# Mutational analysis of a minibinder against a DUF3467 protein

The target is a DUF3467 domain-containing protein from Nitrospirota.

Target sequence: MSDATDQTISLNVRLKPSESSAHPRATNYTNVGVAQGIAYVDFGFIEPTALAAIAKTAKDGQATPKGLDGALVTRVAMSVDVLARLHQQIQQVLVGLRDARQPKPRASA

Starting binder sequence: GRRYAFFSLKGDNGQRQTIVLSEDGRLFPFLAKETKEEFRAYIDEFFAEVEDEEHREAVRAALRVYEEAGSDAPPPVVIVLQ

Here is the predicted structure of the unmutated complex.
């Protein structure tokens, strides 16, 4: 039983940029994890030249390093509920992109 | 032919990702999959209509690494000649 319109409030949300968020920053690597009920999303950047150096070492038949350091561009913390909504938002964008290229999307689990 | 480097990366939280690096220095990330069949299905779903030739070559390089691994996991670094 619901009265769908009884207590409806509509607000517009604006995210105002700050100096630290005024310009987008490039990332090419991500990590997602959960600790103590809080989700952490890391946005990182691995230098292509660092990967190229490892590839050259491997091509030359030399031992490659076991580790690779990247730069942490930013880390954000969110509740698991917010992470779930972000996942849905990402799915909607990706499905929309695929649909623009194909007449009918394929249903999948 | 061109050379590609395939990296199998494992993050601090244990998440696995893969990246193909082209000779031009471009990075093409892919999700890591447990089997070549899963990787092929993933490629068919998300990368079937890539129009950029270098991107298509990176996809083929990644597929070749999974096919040639013959097991559940590719090596950490594989050099692929296309």
């Amino acid at each position: 039983m619901s009265d769908a319109t009884d207590q409806t409030i509509s607000l517009n949300v604006r995210l105002k940029p700050s100096e630290s968020s005024a310009h987008p920053r490039a990332t090419n690597y991500t990590n997602v994890g959960v600790a103590q009920g809080i989700a952490y999303v890391d946005f990182g950047f691995i230098e292509p030249t660092a990967l190229a150096a490892i590839a050259k070492t491997a091509k030359d038949g030399q031992a490659t390093p076991k580790g690779l350091d990247g730069a942490l561009v930013t880390r954000v913390a969110m509740s698991v509920d917010v992470l779930a909504r972000l996942h849905q938002q990402i799915q909607q964008v990706l499905v929309g992109l695929r649909d623009a290229r194909q007449p009918k999307p394929r249903a999948s689990a | 032919g061109r050379r590609y480097a395939f990296f199998s990366l494992k993050g601090d939280n244990g998440q696995r990702q893969t990246i193909v690096l082209s000779e031009d220095g471009r990075l093409f990330p892919f999700l890591a999959k447990e089997t070549k069949e899963e990787f092929r299905a993933y490629i068919d779903e998300f990368f079937a209509e890539v129009e950029d030739e270098e991107h298509r070559e990176a996809v083929r390089a990644a597929l070749r690494v999974y096919e040639e691994a013959g097991s559940d996991a590719p090596p950490p670094v594989v050099i692929v000649l296309q």

All structures and effects described here come from comparing computational predictions, and none is measured.

## 1. L9D, Q15Y, L27Q

In the starting binder, the initial template, L9 rests on target Y29, Q15 hydrogen-bonds to the target's V32 backbone, and L27 meets target N28, P48 and L51. The variant greatly underperforms in silico. It cannot be placed reliably, perhaps because polar side chains replace leucines that cover nonpolar surface.

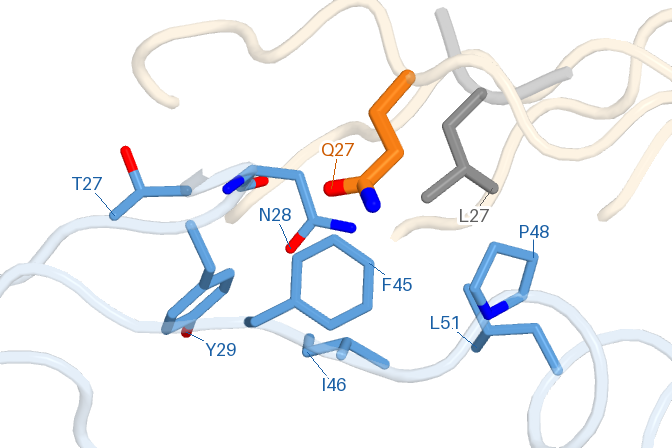
L27Q overlaid on the template pose near target N28, P48 and L51, with the old side chain gray, the new orange and target residues blue. Throughout, dashed lines are the polar contacts of just the one model drawn; the description keeps to bonds found in a majority of the models.

## 2. R3E

Binder R3, on the first strand, lies against the likewise positive target K59. The mutation is predicted to improve binding and enters the template. E3 keeps the contact and forms a salt bridge, so the gain probably comes from turning repulsion into attraction.

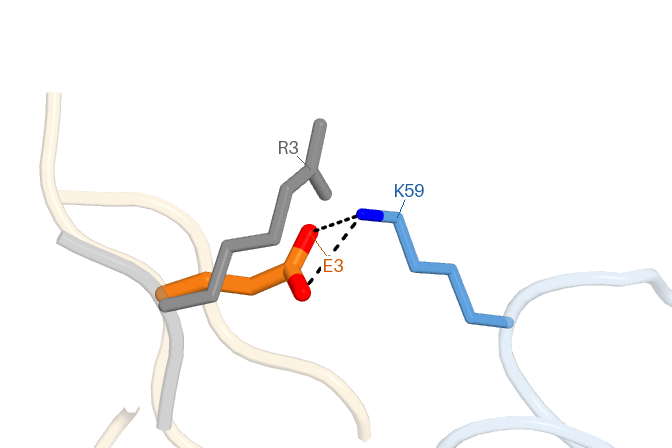
R3E beside target K59.

## 3. G11A, V50S, A61V

Binder G11 grazes target Y29 and N31, while V50 and A61 make no lasting contact. Predicted affinity increases, and all three mutations are kept. The new methyl group of A11 settles against target N31, a plausible benefit, although S50 and V61 could contribute from outside the interface.

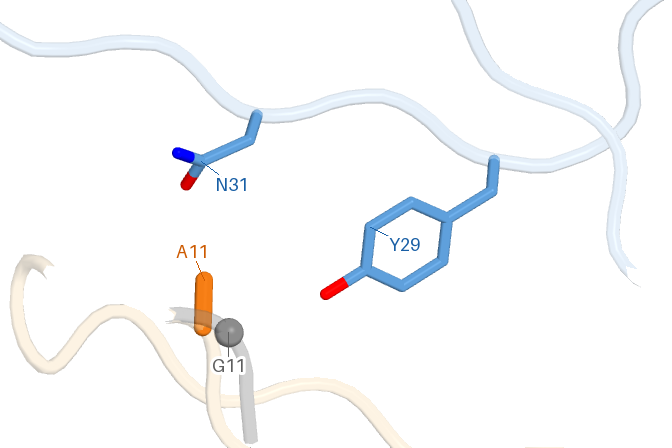
G11A near target Y29 and N31.

## 4. Q15E, L21R, A48K, E49D

Binder Q15 bonds to the target's V32 backbone and L21 covers target L51 and A52; loop residues A48 and E49 lack stable partners. Predicted affinity decreases sharply. Both E15 and binder N13 lose their bonds to target V32, and R21 brings charge onto a nonpolar patch. Either could be costly.

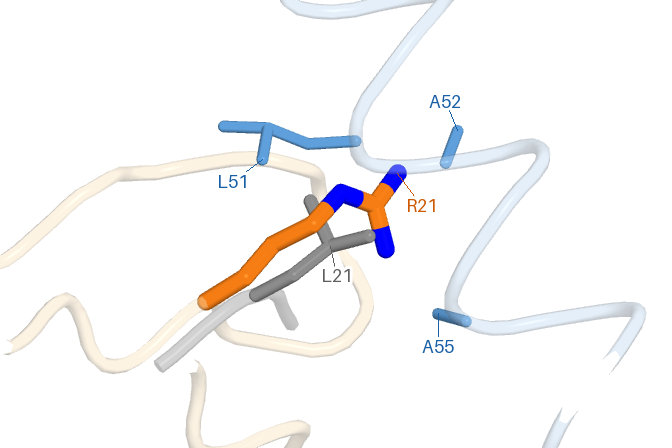
L21R against target L51, A52 and A55.

## 5. A11R, L27H, E49D

Binder A11 touches target N31, L27 touches target P48 and L51, and E49 is unengaged. This variant underperforms in silico. R11 and H27 gain hydrogen bonds to target N31 and N28, respectively, but position 27 leaves target L51 and binder V77 leaves target A58. The polar gains may not repay the lost hydrophobic packing.

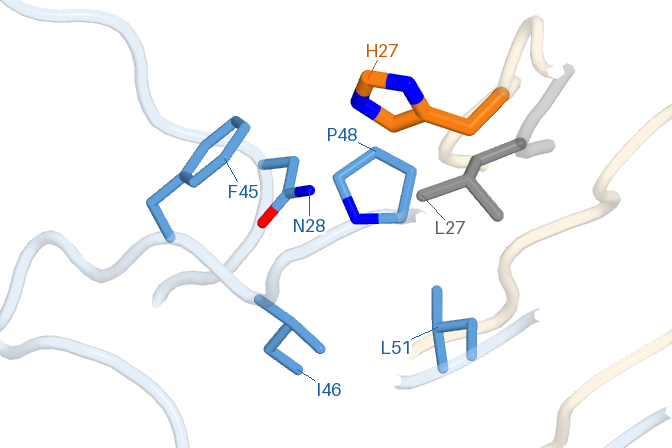
L27H among target N28, F45, P48 and L51.

## 6. D12E, F39A, E49I

None of these binder residues consistently touches the target. The mutations are predicted to impair binding. I49 makes a backbone hydrogen bond to target R101, but the binder shifts, losing contacts through E3, A11 and N13. Removing the F39 ring from the first helix might disturb the binder's own packing.

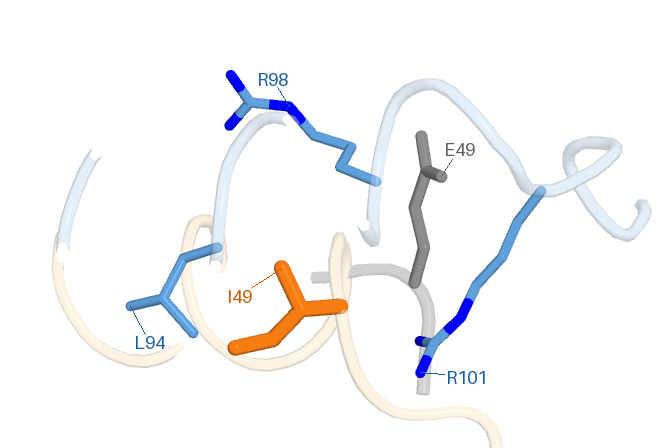
E49I near target L94, R98 and R101, with the template overlaid on the new pose.

## 7. Q17Y, L27M, D44Y

Binder Q17 lies against target Y29 and bonds to the target's T30 backbone; L27 contacts target P48 and L51, and D44 has no regular partner. Predicted affinity falls steeply. No dependable pose emerges, possibly because tyrosine cannot reproduce the glutamine's hydrogen-bond geometry.

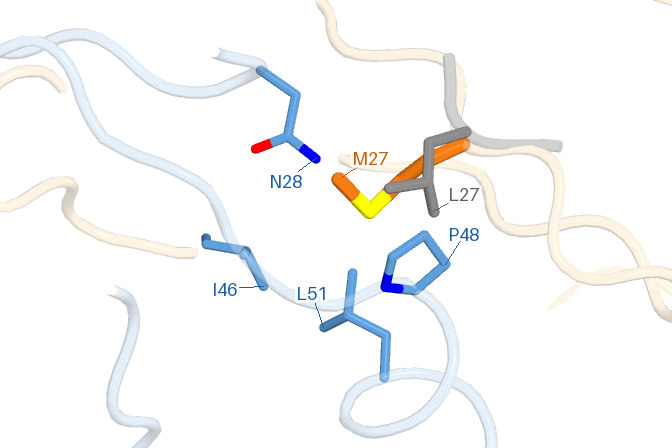
L27M overlaid on the template pose near target P48 and L51.

## 8. E3K, F7W, Q15Y, E49D

Binder E3 pairs with target K59, F7 sits against target L51, I54 and A55, Q15 bonds to target V32, and E49 is unengaged. The variant underperforms by a wide margin in silico. Its placement is uncertain, but renewed charge repulsion and oversized rings are plausible causes.

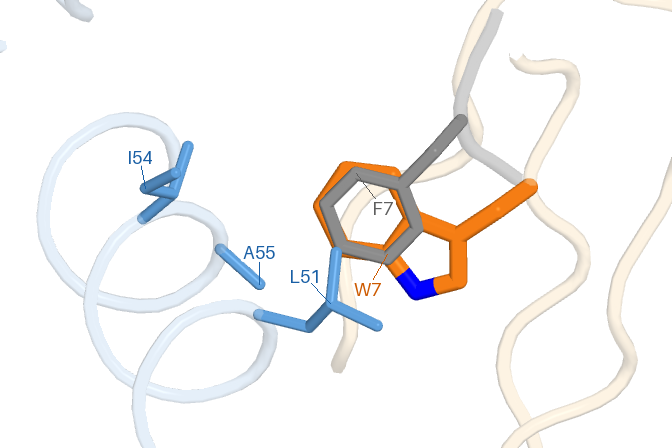
F7W beside target L51, I54 and A55.

## 9. T18F

Binder T18, on the second strand, has no persistent target contact. Predicted affinity is essentially unchanged, and the template keeps threonine. F18 also stays clear of the target, probably because strand side chains alternate in direction and this one points away.

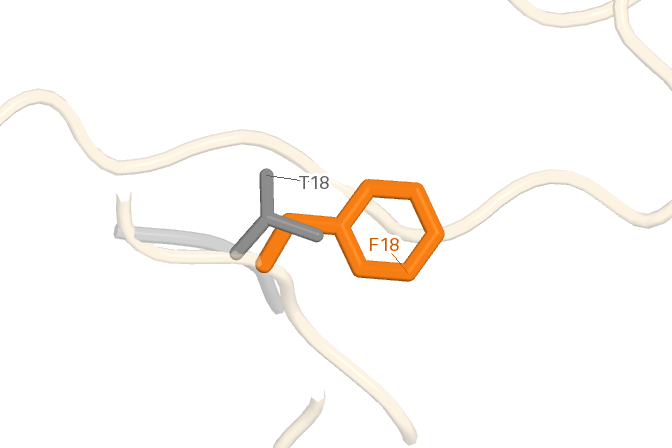
T18F, with no target residue close enough to draw.

## 10. E3D, Q17I, L21D, I79F

Binder E3 pairs with target K59, and Q17 engages target Y29 and T30. L21 and I79 together cover the target helix at L51, A52, A55, A58 and K59. The combination is predicted to impair binding severely. The pose is unresolved, though burying aspartate and removing the glutamine amide could both hurt.

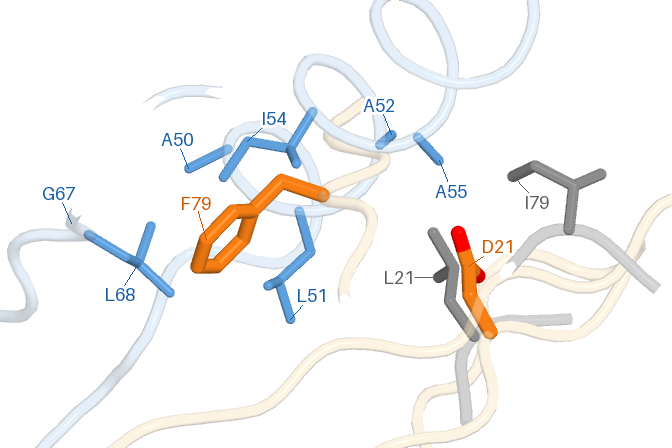
I79F and L21D overlaid on the template pose near target L51, A52 and A55.

## 11. N13M

Binder N13 hydrogen-bonds from a loop to target N31 and the target's V32 backbone. This mutation alone greatly decreases predicted affinity, leaving no reliable pose. Methionine lacks asparagine's amide, which suggests that these bonds anchor the loop to the target strand.

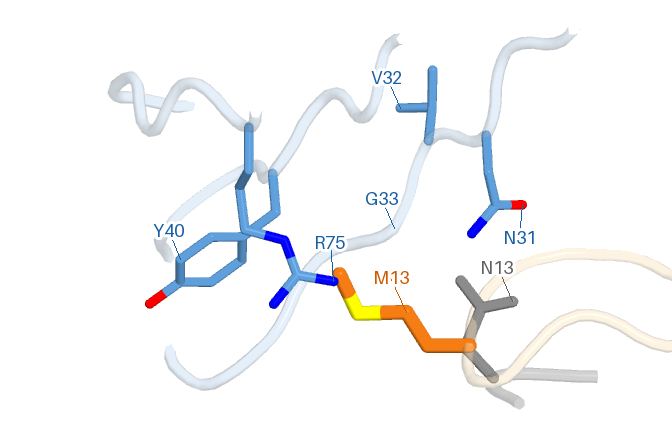
N13M near target N31, V32 and G33.

## 12. A11V, N13Q, E45Y, E49P

Binder A11 touches target N31, N13 bonds to target N31 and V32, E45 brushes target R98, and E49 is unengaged. In silico, the variant underperforms heavily. V11 contacts target Y29 instead, Q13 disengages, and binder Q15 loses its backbone partner. Glutamine retains the amide, so its extra length may matter, although that effect is not isolated.

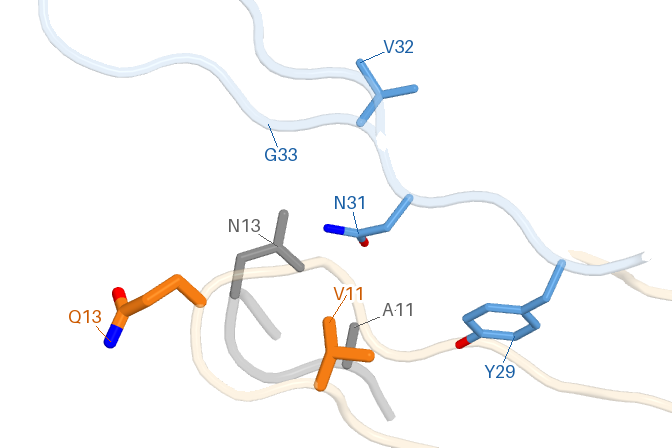
A11V and N13Q near target Y29, N31 and V32.

## 13. F7K, L9W, K10Y, G25A

Binder F7 covers target L51, I54 and A55, and L9 meets target Y29; K10 and G25 only skim target Y29 and P48, respectively. Predicted affinity drops substantially, and no clear binding mode remains. Lysine probably suits the hydrophobic helix face poorly, and tryptophan may crowd its neighbours.

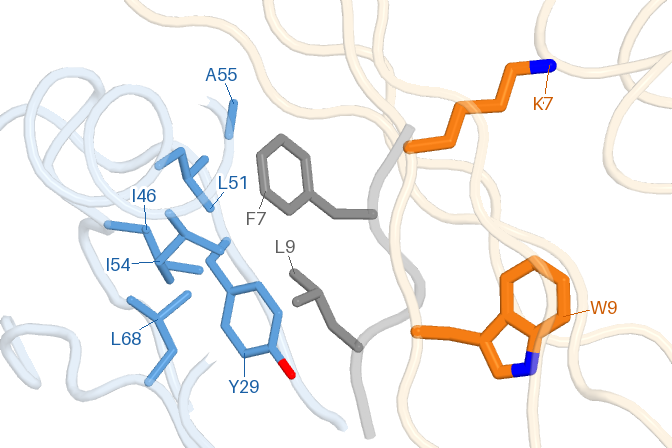
F7K and L9W overlaid on the template pose near target Y29, L51 and I54.

## 14. E49D

Binder E49 has no settled target partner. Shortening it is neutral in silico, and the template stands. D49 makes only glancing contact with target R98, R101 and Q102, so the earlier losses in variants carrying E49D probably arise from their other mutations.

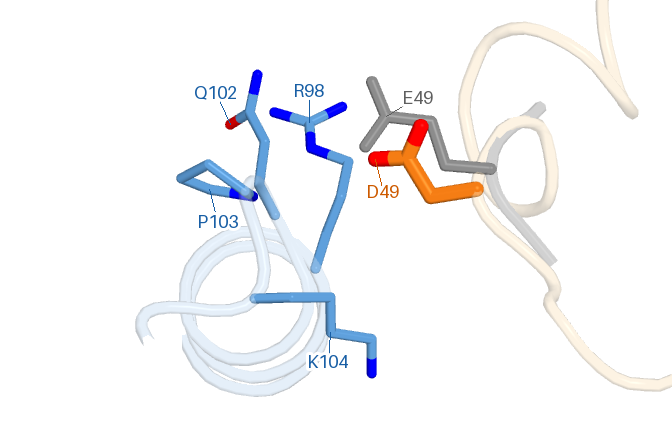
E49D near target R98 and Q102.

## 15. Q17D, L27V, P29S, A73P

Binder Q17 engages target Y29 and T30, and L27 rests on target P48 and L51; P29 and A73 make no sustained contact. The variant outperforms the template in silico and replaces it.

D17 trades the bond to target T30 for one to target Y29, V27 preserves the hydrophobic contacts, and S29 bonds to the target's N28 backbone. Binder Q15 gains bonds to the target's T30 backbone and N31. This richer network plausibly outweighs the packing lost by binder A11 on target N31 and by I79 on target A58, but no single mutation can be credited.

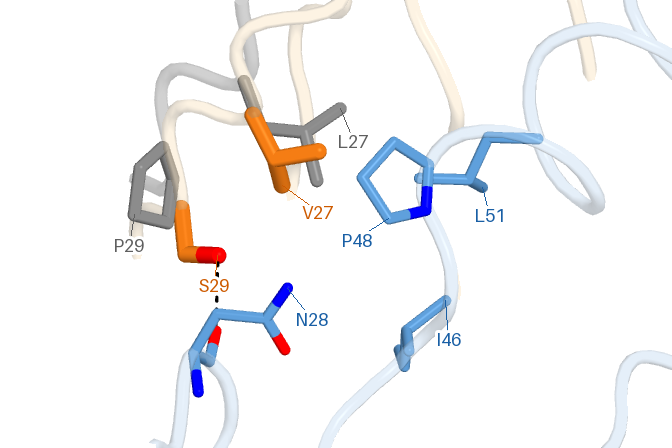
L27V and P29S near target N28, P48 and L51.

## 16. D17E, V27I, I79F

Binder D17 bonds to target Y29, V27 meets target P48 and L51, and I79 meets target A55 and K59. Enlarging all three is predicted to impair binding strongly. E17 loses its hydrogen bond, F79 loses target A55, and binder Q15 and S29 lose their bonds to target T30 and N28. The added bulk may misalign the polar network.

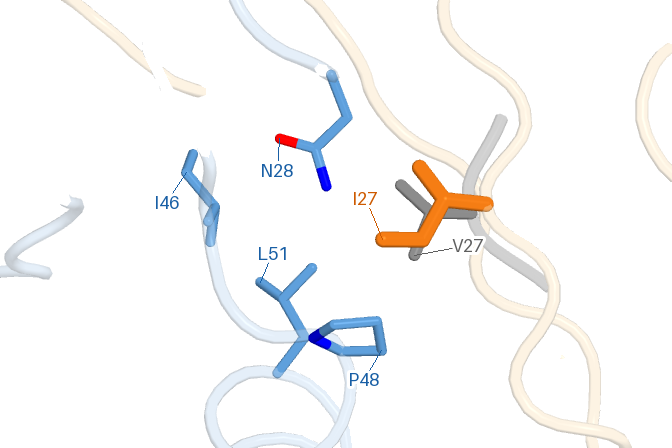
V27I near target N28, P48 and L51.

## 17. F7R, L9F, E51S

In this template, F7 contacts target L51 and I54, L9 contacts target L68, and E51 lies against target R101. A large decrease in predicted affinity follows. Without a trustworthy pose the cause is uncertain, but arginine on a hydrophobic patch is a likely contributor.

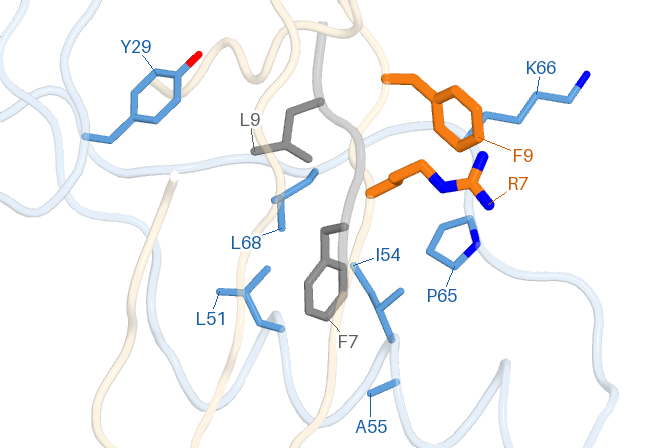
F7R and L9F overlaid on the template pose near target L51, I54 and L68.

## 18. N13Q, L21E, S29F, E51D

Binder N13 bonds to target N31 and V32, and S29 to target N28; L21 covers target P48, L51 and A52, and E51 touches target R101. The variant underperforms severely in silico and finds no convincing placement. Disrupted hydrogen bonds and a buried carboxylate may both contribute.

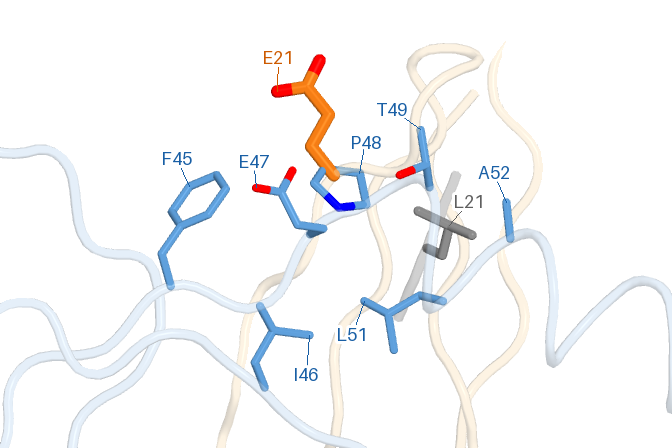
L21E overlaid on the template pose near target P48, L51 and A52.

## 19. I19E, A48G, I79T

Binder I19 lightly touches target I46 and L51, A48 makes a backbone hydrogen bond to target R101, and I79 rests on target A55 and K59. These mutations are predicted to impair binding greatly. G48 loses the bond, T79 retains only faint contact, and E19 grazes target N28 and Y29. Reduced hydrophobic cover and a looser loop could explain the loss.

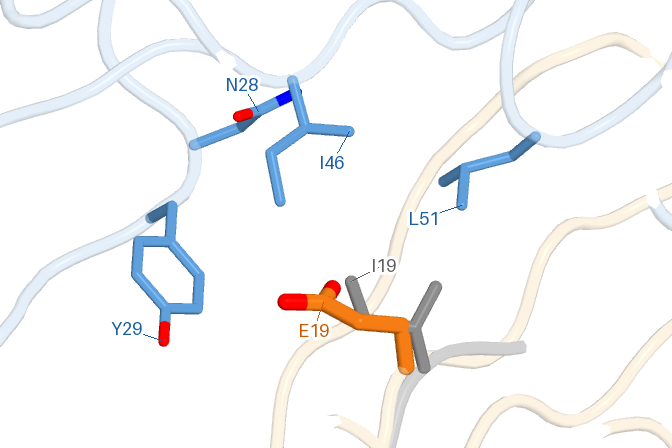
I19E near target N28, Y29, I46 and L51.

## The best design and what the predictions favor

Variant 15 is the best overall and far outperforms the starting binder in silico. It carries R3E, G11A, Q17D, L27V, P29S, V50S, A61V and A73P, and its interface is predicted with confidence.

Final binder sequence: GREYAFFSLKADNGQRDTIVLSEDGRVFSFLAKETKEEFRAYIDEFFAESEDEEHREAVRVALRVYEEAGSDPPPPVVIVLQ

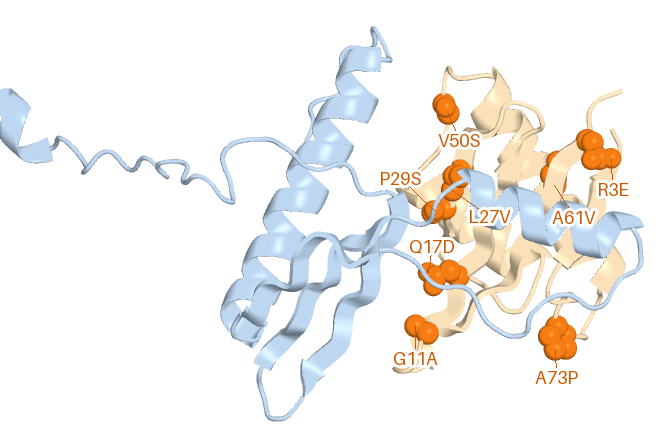
The final complex, with the target pale blue, the binder pale orange and side chains that differ from the start as orange spheres.

Against the target helix from P48 to K59, the predictions favor hydrophobic side chains: binder F7, L21, V27, V77 and I79, with L9 on nearby target L68. They also favor glutamate at binder position 3, opposite target K59, the only gain traced to a single mutation.

Along the target strand from N28 to V32, they favor compact hydrogen-bonding side chains: binder N13, Q15, D17 and S29. The evidence is most direct for N13. Binder A48 and E51 add loop contacts with target R101.

The predictions argue against replacing binder N13, placing charge at positions 7 or 21, and adding bulk at 7, 9, 15, 17 or 79. Apart from N13M, these warnings rest on combined mutations and remain tentative for any one position.